The binder, an antibody Fv, covers a stretch of helix and a neighbouring loop on a DUF222 domain-containing protein from Halobacteria. This surface mixes alanine, leucine and phenylalanine with several acidic side chains. All structures and binding effects described here are computed, and none of the binders has been made or tested.

Target sequence: MTVDTGEAPITGAVVERVAQGVDPTPSAIADALLALNAELIGRHGELERRAVHVTVDGTRAYRVGRDEWAALLDDFDFDESTAAALRLAHTEQARLLFATAVGADDRFTSDEAGVVVGIDTAEQF

Starting binder: VH: QVQLVQSGAEVKKPGSSVKVSCKASGGDFRVDGFHWVRQAPGQGLEWIGRIIPIISMTNYNQKFKGRATITADKSTSTAYMELSSLRSEDTAVYYCARWGYDYGKPSGYWGQGTLVTVSS VL: QIQLTQSPSSLSASVGDRVTITCSASSSVNRLYWYQQKPGKAPKAWIYYASTLASGVPSRFSGSGSGTDYTLTISSLQPEDFATYYCQQSSGKLWTFGGGTKVEIK

Predicted complex (target, then binder):
Amino acid sequence: MTVDTGEAPITGAVVERVAQGVDPTPSAIADALLALNAELIGRHGELERRAVHVTVDGTRAYRVGRDEWAALLDDFDFDESTAAALRLAHTEQARLLFATAVGADDRFTSDEAGVVVGIDTAEQF
Amino acid sequence: QVQLVQSGAEVKKPGSSVKVSCKASGGDFRVDGFHWVRQAPGQGLEWIGRIIPIISMTNYNQKFKGRATITADKSTSTAYMELSSLRSEDTAVYYCARWGYDYGKPSGYWGQGTLVTVSS
Amino acid sequence: QIQLTQSPSSLSASVGDRVTITCSASSSVNRLYWYQQKPGKAPKAWIYYASTLASGVPSRFSGSGSGTDYTLTISSLQPEDFATYYCQQSSGKLWTFGGGTKVEIK
Repeated sequence: MTVDTGEAPITGAVVERVAQGVDPTPSAIADALLALNAELIGRHGELERRAVHVTVDGTRAYRVGRDEWAALLDDFDFDESTAAALRLAHTEQARLLFATAVGADDRFTSDEAGVVVGIDTAEQF
Repeated sequence: QVQLVQSGAEVKKPGSSVKVSCKASGGDFRVDGFHWVRQAPGQGLEWIGRIIPIISMTNYNQKFKGRATITADKSTSTAYMELSSLRSEDTAVYYCARWGYDYGKPSGYWGQGTLVTVSS
Repeated sequence: QIQLTQSPSSLSASVGDRVTITCSASSSVNRLYWYQQKPGKAPKAWIYYASTLASGVPSRFSGSGSGTDYTLTISSLQPEDFATYYCQQSSGKLWTFGGGTKVEIK
């Protein structure tokens, strides 16, 4: 049974795989992803100016440094295990999108992570 | 439309507690931030704390830790702030404020305010 | 914790005047907002992210700044602009408000 990630553009399959390596349950990760997604919808424009990105079928993936990724959680008080789960879920989903995009450099270094946001919702205005 | 409706004014004695409610409509109650801010007569705005309902994440101004308790009931889309051990200096208008995004744009909505008067 | 200092605390101005309000943070902030409040009313979100006007805010309002120093400017003051303006920051999951600037009719 695959967890429901709602409006978050990270599949239940990615969440289930990430959950195998971290303490939070798939359901807890999905809830945290939804809270983070609401924040990302309003704030991703700054990443658009600064970060390498691709868009596949209305979903945007950004490649960012670890420090930039951590700063996305500034408004949250997630414990370290949940923060890692969020980073891993976003990064796995972003790798899939970069691998799909035509002509994109899909290499992530060990100091890089991904951010995924649904731009159809974010760009409606 | 997003709307926040707060409970009515209260008169309290020192040492007692007050619980103010904030019923939200519109948007997704679960993922927005619900903040409590107070304003004493003739004074500025003072942040008390907030909750994000879906993850039950709370954060408090250190000044109010131990006295303020912020909760949410997802089934009624209502946020609450309880302040205990009331003193006369807690007399203020208490606001809830909803922080979120409408169609990708930031949005901050405020309730109408709840006057809490603490007097002996 | 980050402190926000607004200047001036009050000012008197005439309709048509250019008004500038400043907000100075004790350390660099990530997100700076402005609110307008009229007597007896709840604050209204006015400017997001230092410079983005909230829906319905007239174009005579503008915001600028980054890091520690921020301004709100009204290019030609109108009667409906007499209010108290507050800056607010939300870095690190905590909110801090400035002390407010009351704009009064001269």

Binder residues carry H: for the heavy chain or L: for the light chain, numbered sequentially along each; target residues have no prefix. Each round makes a substitution in the incumbent, the best design so far.

Round 1 puts isoleucine in place of H:Tyr101, a CDR-H3 residue lying against Ala38, Glu39 and Gly42. Predicted affinity falls, and the starting design remains the incumbent. The variant cannot be placed reliably on the target; a flat ring may cover this part of the helix better than a branched side chain.

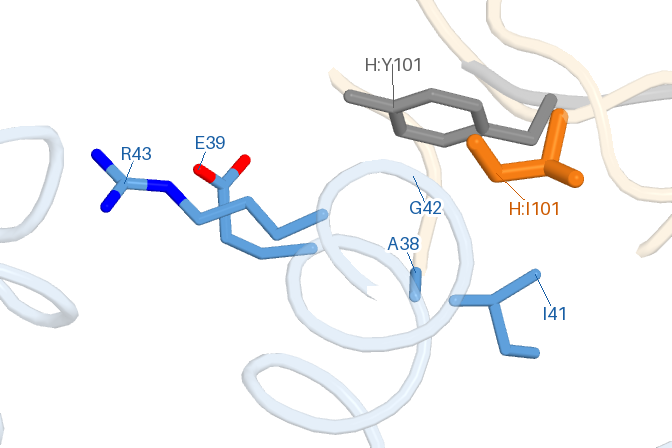
Isoleucine (orange) in place of H:Tyr101 (gray), with target residues including Ala38, Glu39 and Gly42 in blue. In every panel, a dashed line is a polar contact in that particular model; only those that persist from model to model count as bonds in the text.

Round 2 tries tryptophan in place of H:Val31, which touches Leu34 and Ala38 from CDR-H1. The variant is predicted to bind far more weakly. Its position on the target is uncertain, and the indole is probably too large for the space valine occupies.

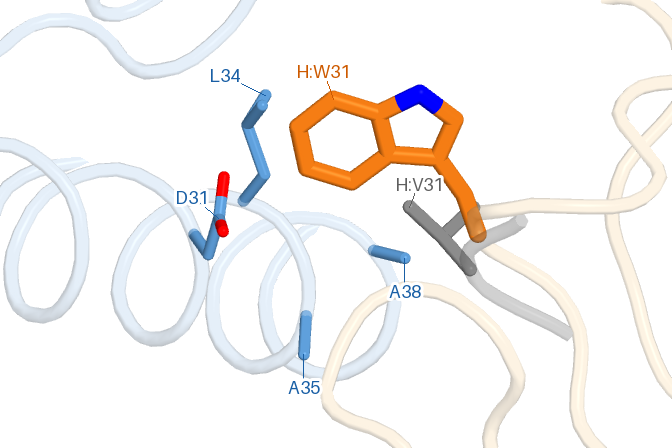
Tryptophan in place of H:Val31, overlaid on the earlier pose beside Leu34 and Ala38.

In round 3, tyrosine stands in place of H:Met57, a CDR-H2 residue resting along Phe76, Asp77 and Phe78. This is predicted to weaken binding greatly. No dependable binding geometry emerges, perhaps because a rigid ring cannot follow the loop as methionine does.

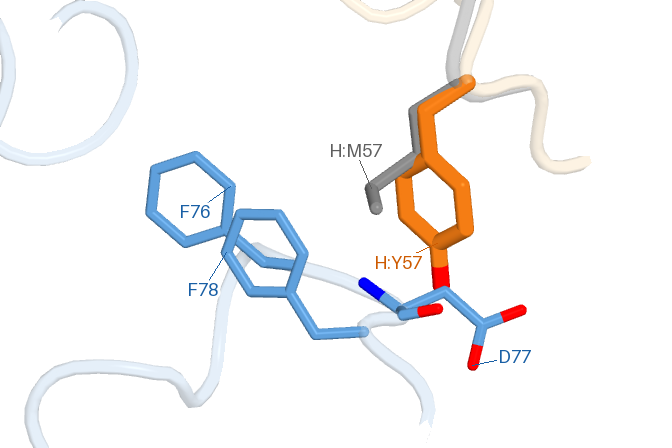
Tyrosine in place of H:Met57, overlaid on the earlier pose beside Phe76, Asp77 and Phe78.

Round 4 sets aspartate in place of L:Ser90, which only grazes Asp75 from CDR-L3. Predicted affinity rises, and the variant becomes the incumbent. The new carboxylate sits near the like charge of Asp75, while L:Arg31 stops leaning on Arg43. Bringing two acids together is normally unfavorable, so the contacts do not readily explain the gain.

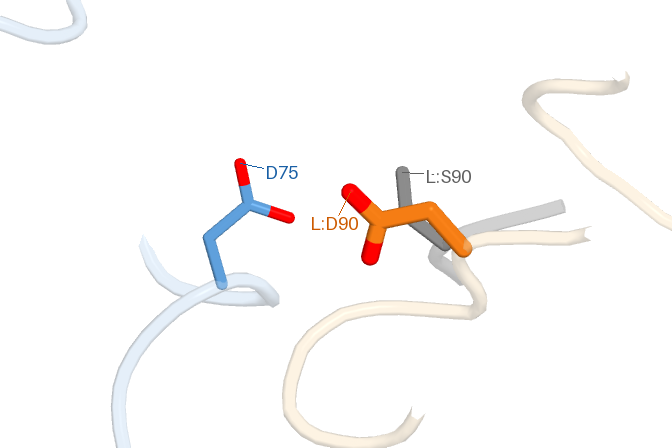
Aspartate in place of L:Ser90, with Asp75.

Round 5 has tyrosine in place of L:Arg31, a CDR-L1 residue that forms a salt bridge with Asp75 and lies near the positive Arg43. The result is expected to be a much weaker binder and is set aside. Its contacts are uncertain, but a neutral ring cannot keep the salt bridge, which likely contributes.

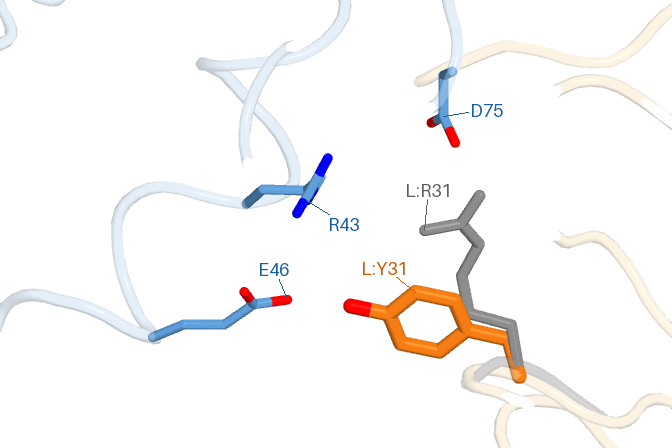
Tyrosine in place of L:Arg31, overlaid on the earlier pose beside Arg43, Glu46 and Asp75.

Round 6 puts arginine in place of H:Tyr103, a CDR-H3 residue with no consistent target contact in the incumbent. This design is predicted to bind more tightly and takes over, keeping L:Asp90. The arginine just brushes Asp120, so any benefit may come from loose electrostatic attraction.

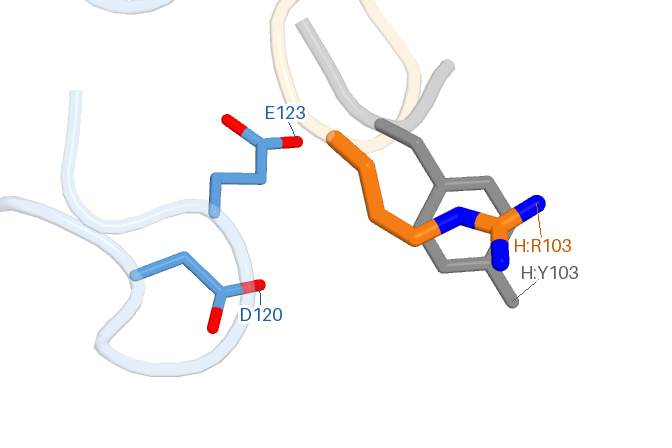
Arginine in place of H:Tyr103, with Asp120 and Glu123.

Round 7 tries glycine in place of H:Arg103, with its faint contact to Asp120. Predicted affinity falls, so arginine stays. Glycine makes only a glancing contact with Glu123; losing the positive charge or loosening the loop could account for the drop.

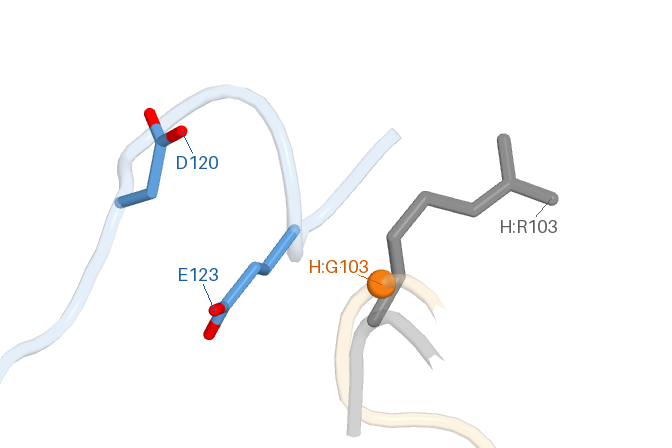
Glycine in place of H:Arg103, with Asp120 and Glu123.

In round 8, arginine goes in place of H:Met57, which still lies along Phe76, Asp77 and Phe78. Predicted affinity falls sharply. The complex has no trustworthy arrangement, which suggests that a long, charged side chain fits poorly here despite the acids nearby.

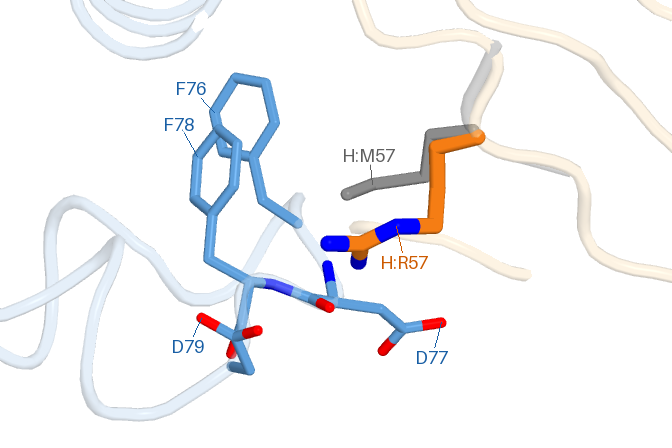
Arginine in place of H:Met57, overlaid on the earlier pose beside Phe76 through Asp79.

Round 9 introduces asparagine in place of L:Arg31, the partner of Asp75 and neighbour of Arg43. The substitution is predicted to weaken binding. Asparagine holds no lasting contact with the target. Together with the tyrosine result, this suggests that the salt bridge is worth more than relief from the nearby like charge.

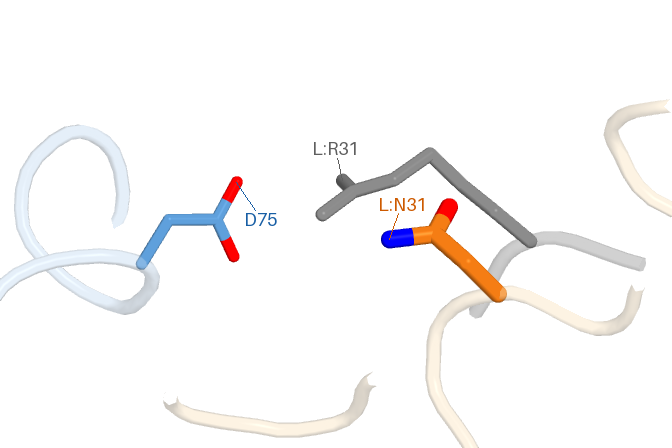
Asparagine in place of L:Arg31, with Asp75.

Round 10 uses threonine in place of H:Ile55, which sits in CDR-H2 between Asp31 and Ala35 on the helix and Phe76 and Phe78 on the loop. The variant is expected to be a far weaker binder. How it would sit is unresolved, but a smaller, more polar side chain probably fills this largely hydrophobic space poorly.

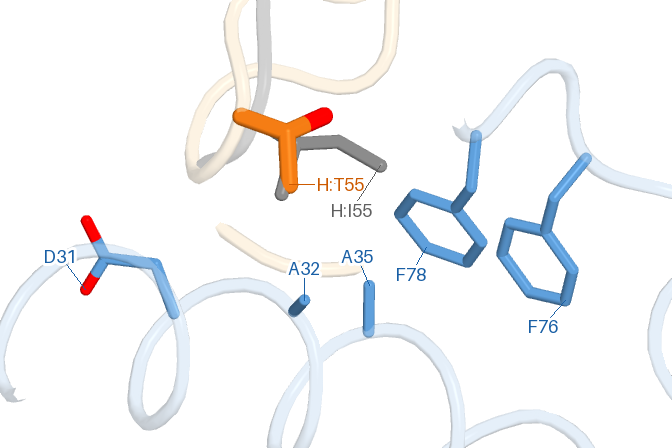
Threonine in place of H:Ile55, with Asp31, Ala35, Phe76 and Phe78.

Round 11 puts glutamine in place of H:Met57, against Phe76, Asp77 and Phe78. This is predicted to strengthen binding, and it joins L:Asp90 and H:Arg103 in the incumbent. Glutamine gives up Phe78, stays against Phe76 and Asp77, and hydrogen-bonds to the backbone of Asp75 and Asp77. It seems to combine a reach like methionine's with an amide that suits the loop's main chain.

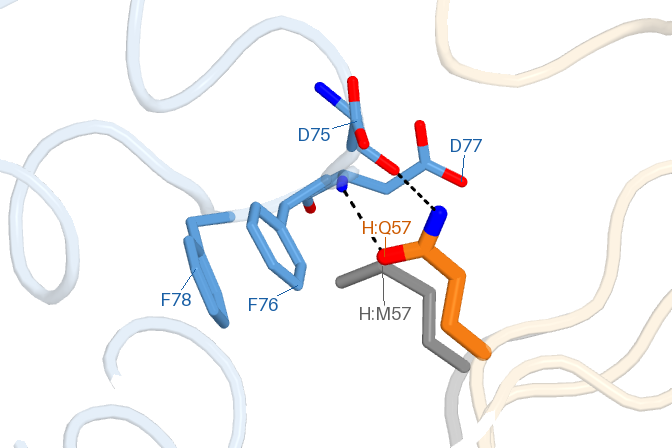
Glutamine in place of H:Met57, with Asp75 through Phe78.

Round 12 tries serine in place of H:Gln57, which makes those backbone hydrogen bonds. The design is predicted to bind much more weakly, and glutamine is retained. Serine scarcely reaches Asp77, so polarity without sufficient length appears to be of little use.

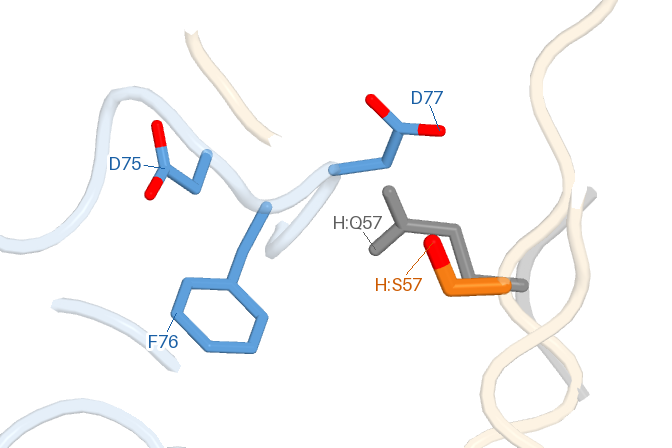
Serine in place of H:Gln57, with Asp75, Phe76 and Asp77.

In round 13, tyrosine stands in place of H:Phe34, a CDR-H1 residue without a regular partner on the target. Predicted affinity is about the same, and the incumbent is kept. Tyrosine finds no partner either, so the added hydroxyl presumably has little bearing on the interface.

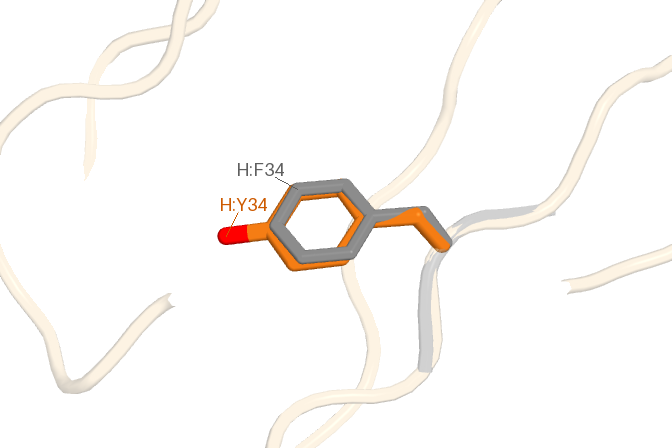
Tyrosine in place of H:Phe34, with no target residue close enough to draw.

Round 14 sets alanine in place of H:Gly108, a CDR-H3 residue that does not consistently engage the target. Predicted binding is essentially unchanged, and the substitution is not carried forward. Alanine also stays clear of the target, and its methyl group appears to be tolerated.

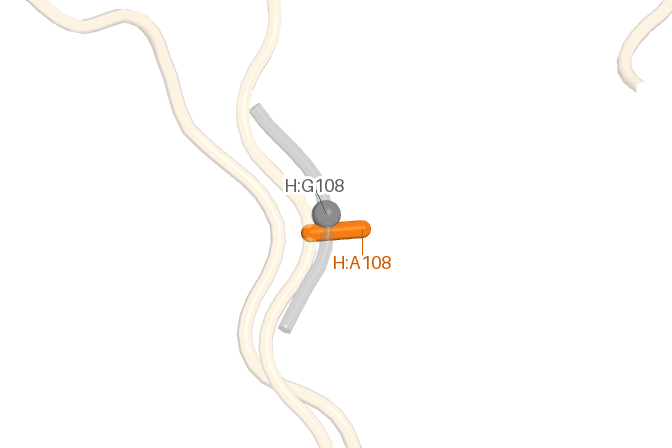
Alanine in place of H:Gly108, with no target residue close enough to draw.

Round 15 has tryptophan in place of H:Ile55, amid Asp31, Ala35, Phe76 and Phe78. Predicted affinity falls steeply. The variant has no well-defined placement, and its ring is likely too bulky. With the threonine result, this points to a site that selects for size as well as hydrophobicity.

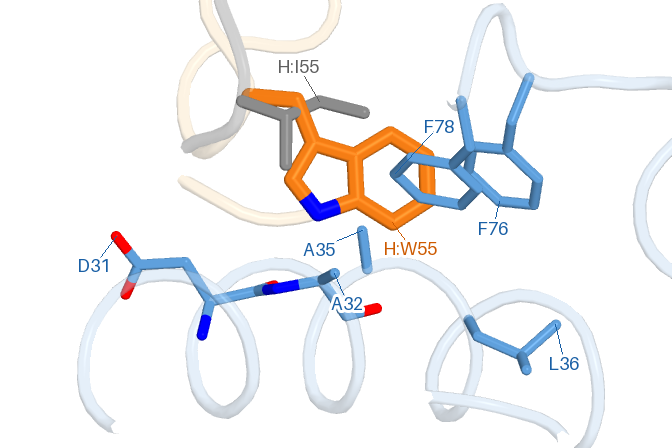
Tryptophan in place of H:Ile55, overlaid on the earlier pose beside Asp31, Ala35, Phe76 and Phe78.

Round 16 puts histidine in place of L:Lys93. This CDR-L3 lysine runs along Asp75, Phe76 and Asp77, hydrogen-bonds to the Phe76 backbone and forms a salt bridge with Asp77. The substitution is predicted to weaken binding severely. Histidine makes only a hydrogen bond to the Asp75 backbone, and L:Asp90 again comes close to the like charge of Asp75. A shorter, mostly neutral ring probably cannot replace lysine's reach and charge.

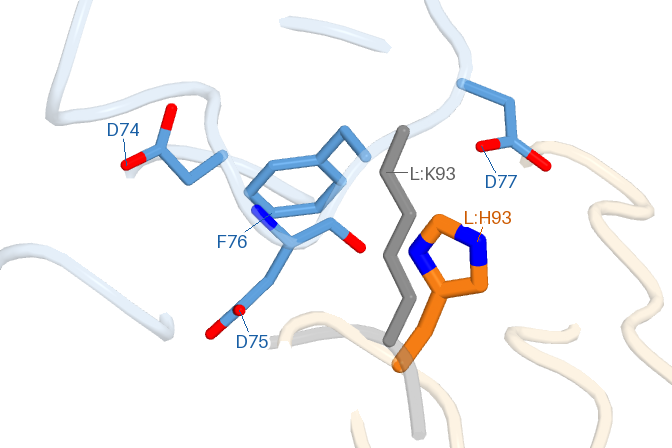
Histidine in place of L:Lys93, with Asp74 through Asp77.

Round 17 tries methionine in place of H:Val31, which contacts Leu34 and Ala38. The variant is predicted to bind far more weakly. Methionine keeps Leu34 but loses Ala38. As with tryptophan, a larger hydrophobic residue seems to fit the helix less well than compact valine.

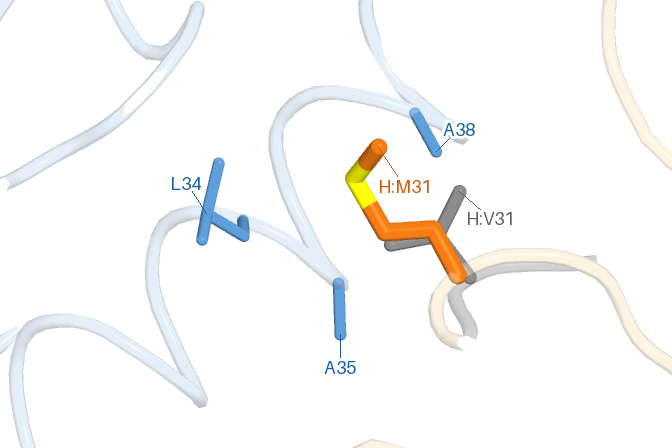
Methionine in place of H:Val31, with Leu34, Ala35 and Ala38.

The best design overall is the incumbent from round 11, with aspartate in place of L:Ser90, arginine in place of H:Tyr103 and glutamine in place of H:Met57. It is expected to be a much stronger binder than the starting design, and its interface is modelled with confidence.

Final binder: VH: QVQLVQSGAEVKKPGSSVKVSCKASGGDFRVDGFHWVRQAPGQGLEWIGRIIPIISQTNYNQKFKGRATITADKSTSTAYMELSSLRSEDTAVYYCARWGYDRGKPSGYWGQGTLVTVSS VL: QIQLTQSPSSLSASVGDRVTITCSASSSVNRLYWYQQKPGKAPKAWIYYASTLASGVPSRFSGSGSGTDYTLTISSLQPEDFATYYCQQDSGKLWTFGGGTKVEIK

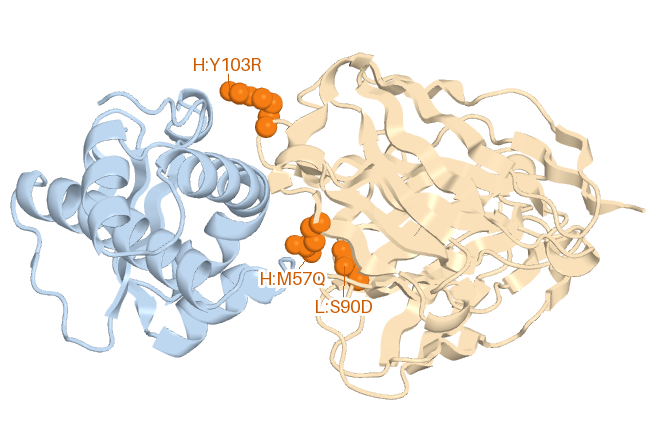
The whole final complex, with the target pale blue, the binder pale orange and the side chains that differ from the start as orange spheres.

Along the target's helix, the predictions favor close-fitting, mostly nonpolar side chains: compact H:Val31 against Leu34 and Ala38, aliphatic H:Ile55 between the helix and Phe76 and Phe78, and the ring of H:Tyr101 over Glu39 and Gly42. H:Ile52 and H:Ile54 add to this hydrophobic patch, although neither is varied.

At the acidic loop, they favor hydrogen bonds and well-placed positive charges. H:Gln57 supplies an amide long enough to reach the backbone, L:Lys93 pairs with Asp77, and L:Arg31 pairs with both Asp75 and the helix's Glu39. H:Arg50 and H:Asn59, also unvaried, add hydrogen bonds. H:Arg103 and L:Asp90 are favored too, for less clear reasons.

The predictions argue against enlarging H:Val31, making H:Ile55 bulky or small and polar, trading the H:Tyr101 ring for a branched chain, or removing the charge of L:Arg31 or L:Lys93. They also disfavor a ring, a very short side chain or arginine in place of H:Gln57: even on this acidic surface, positive charge appears to help only where the side chain fits.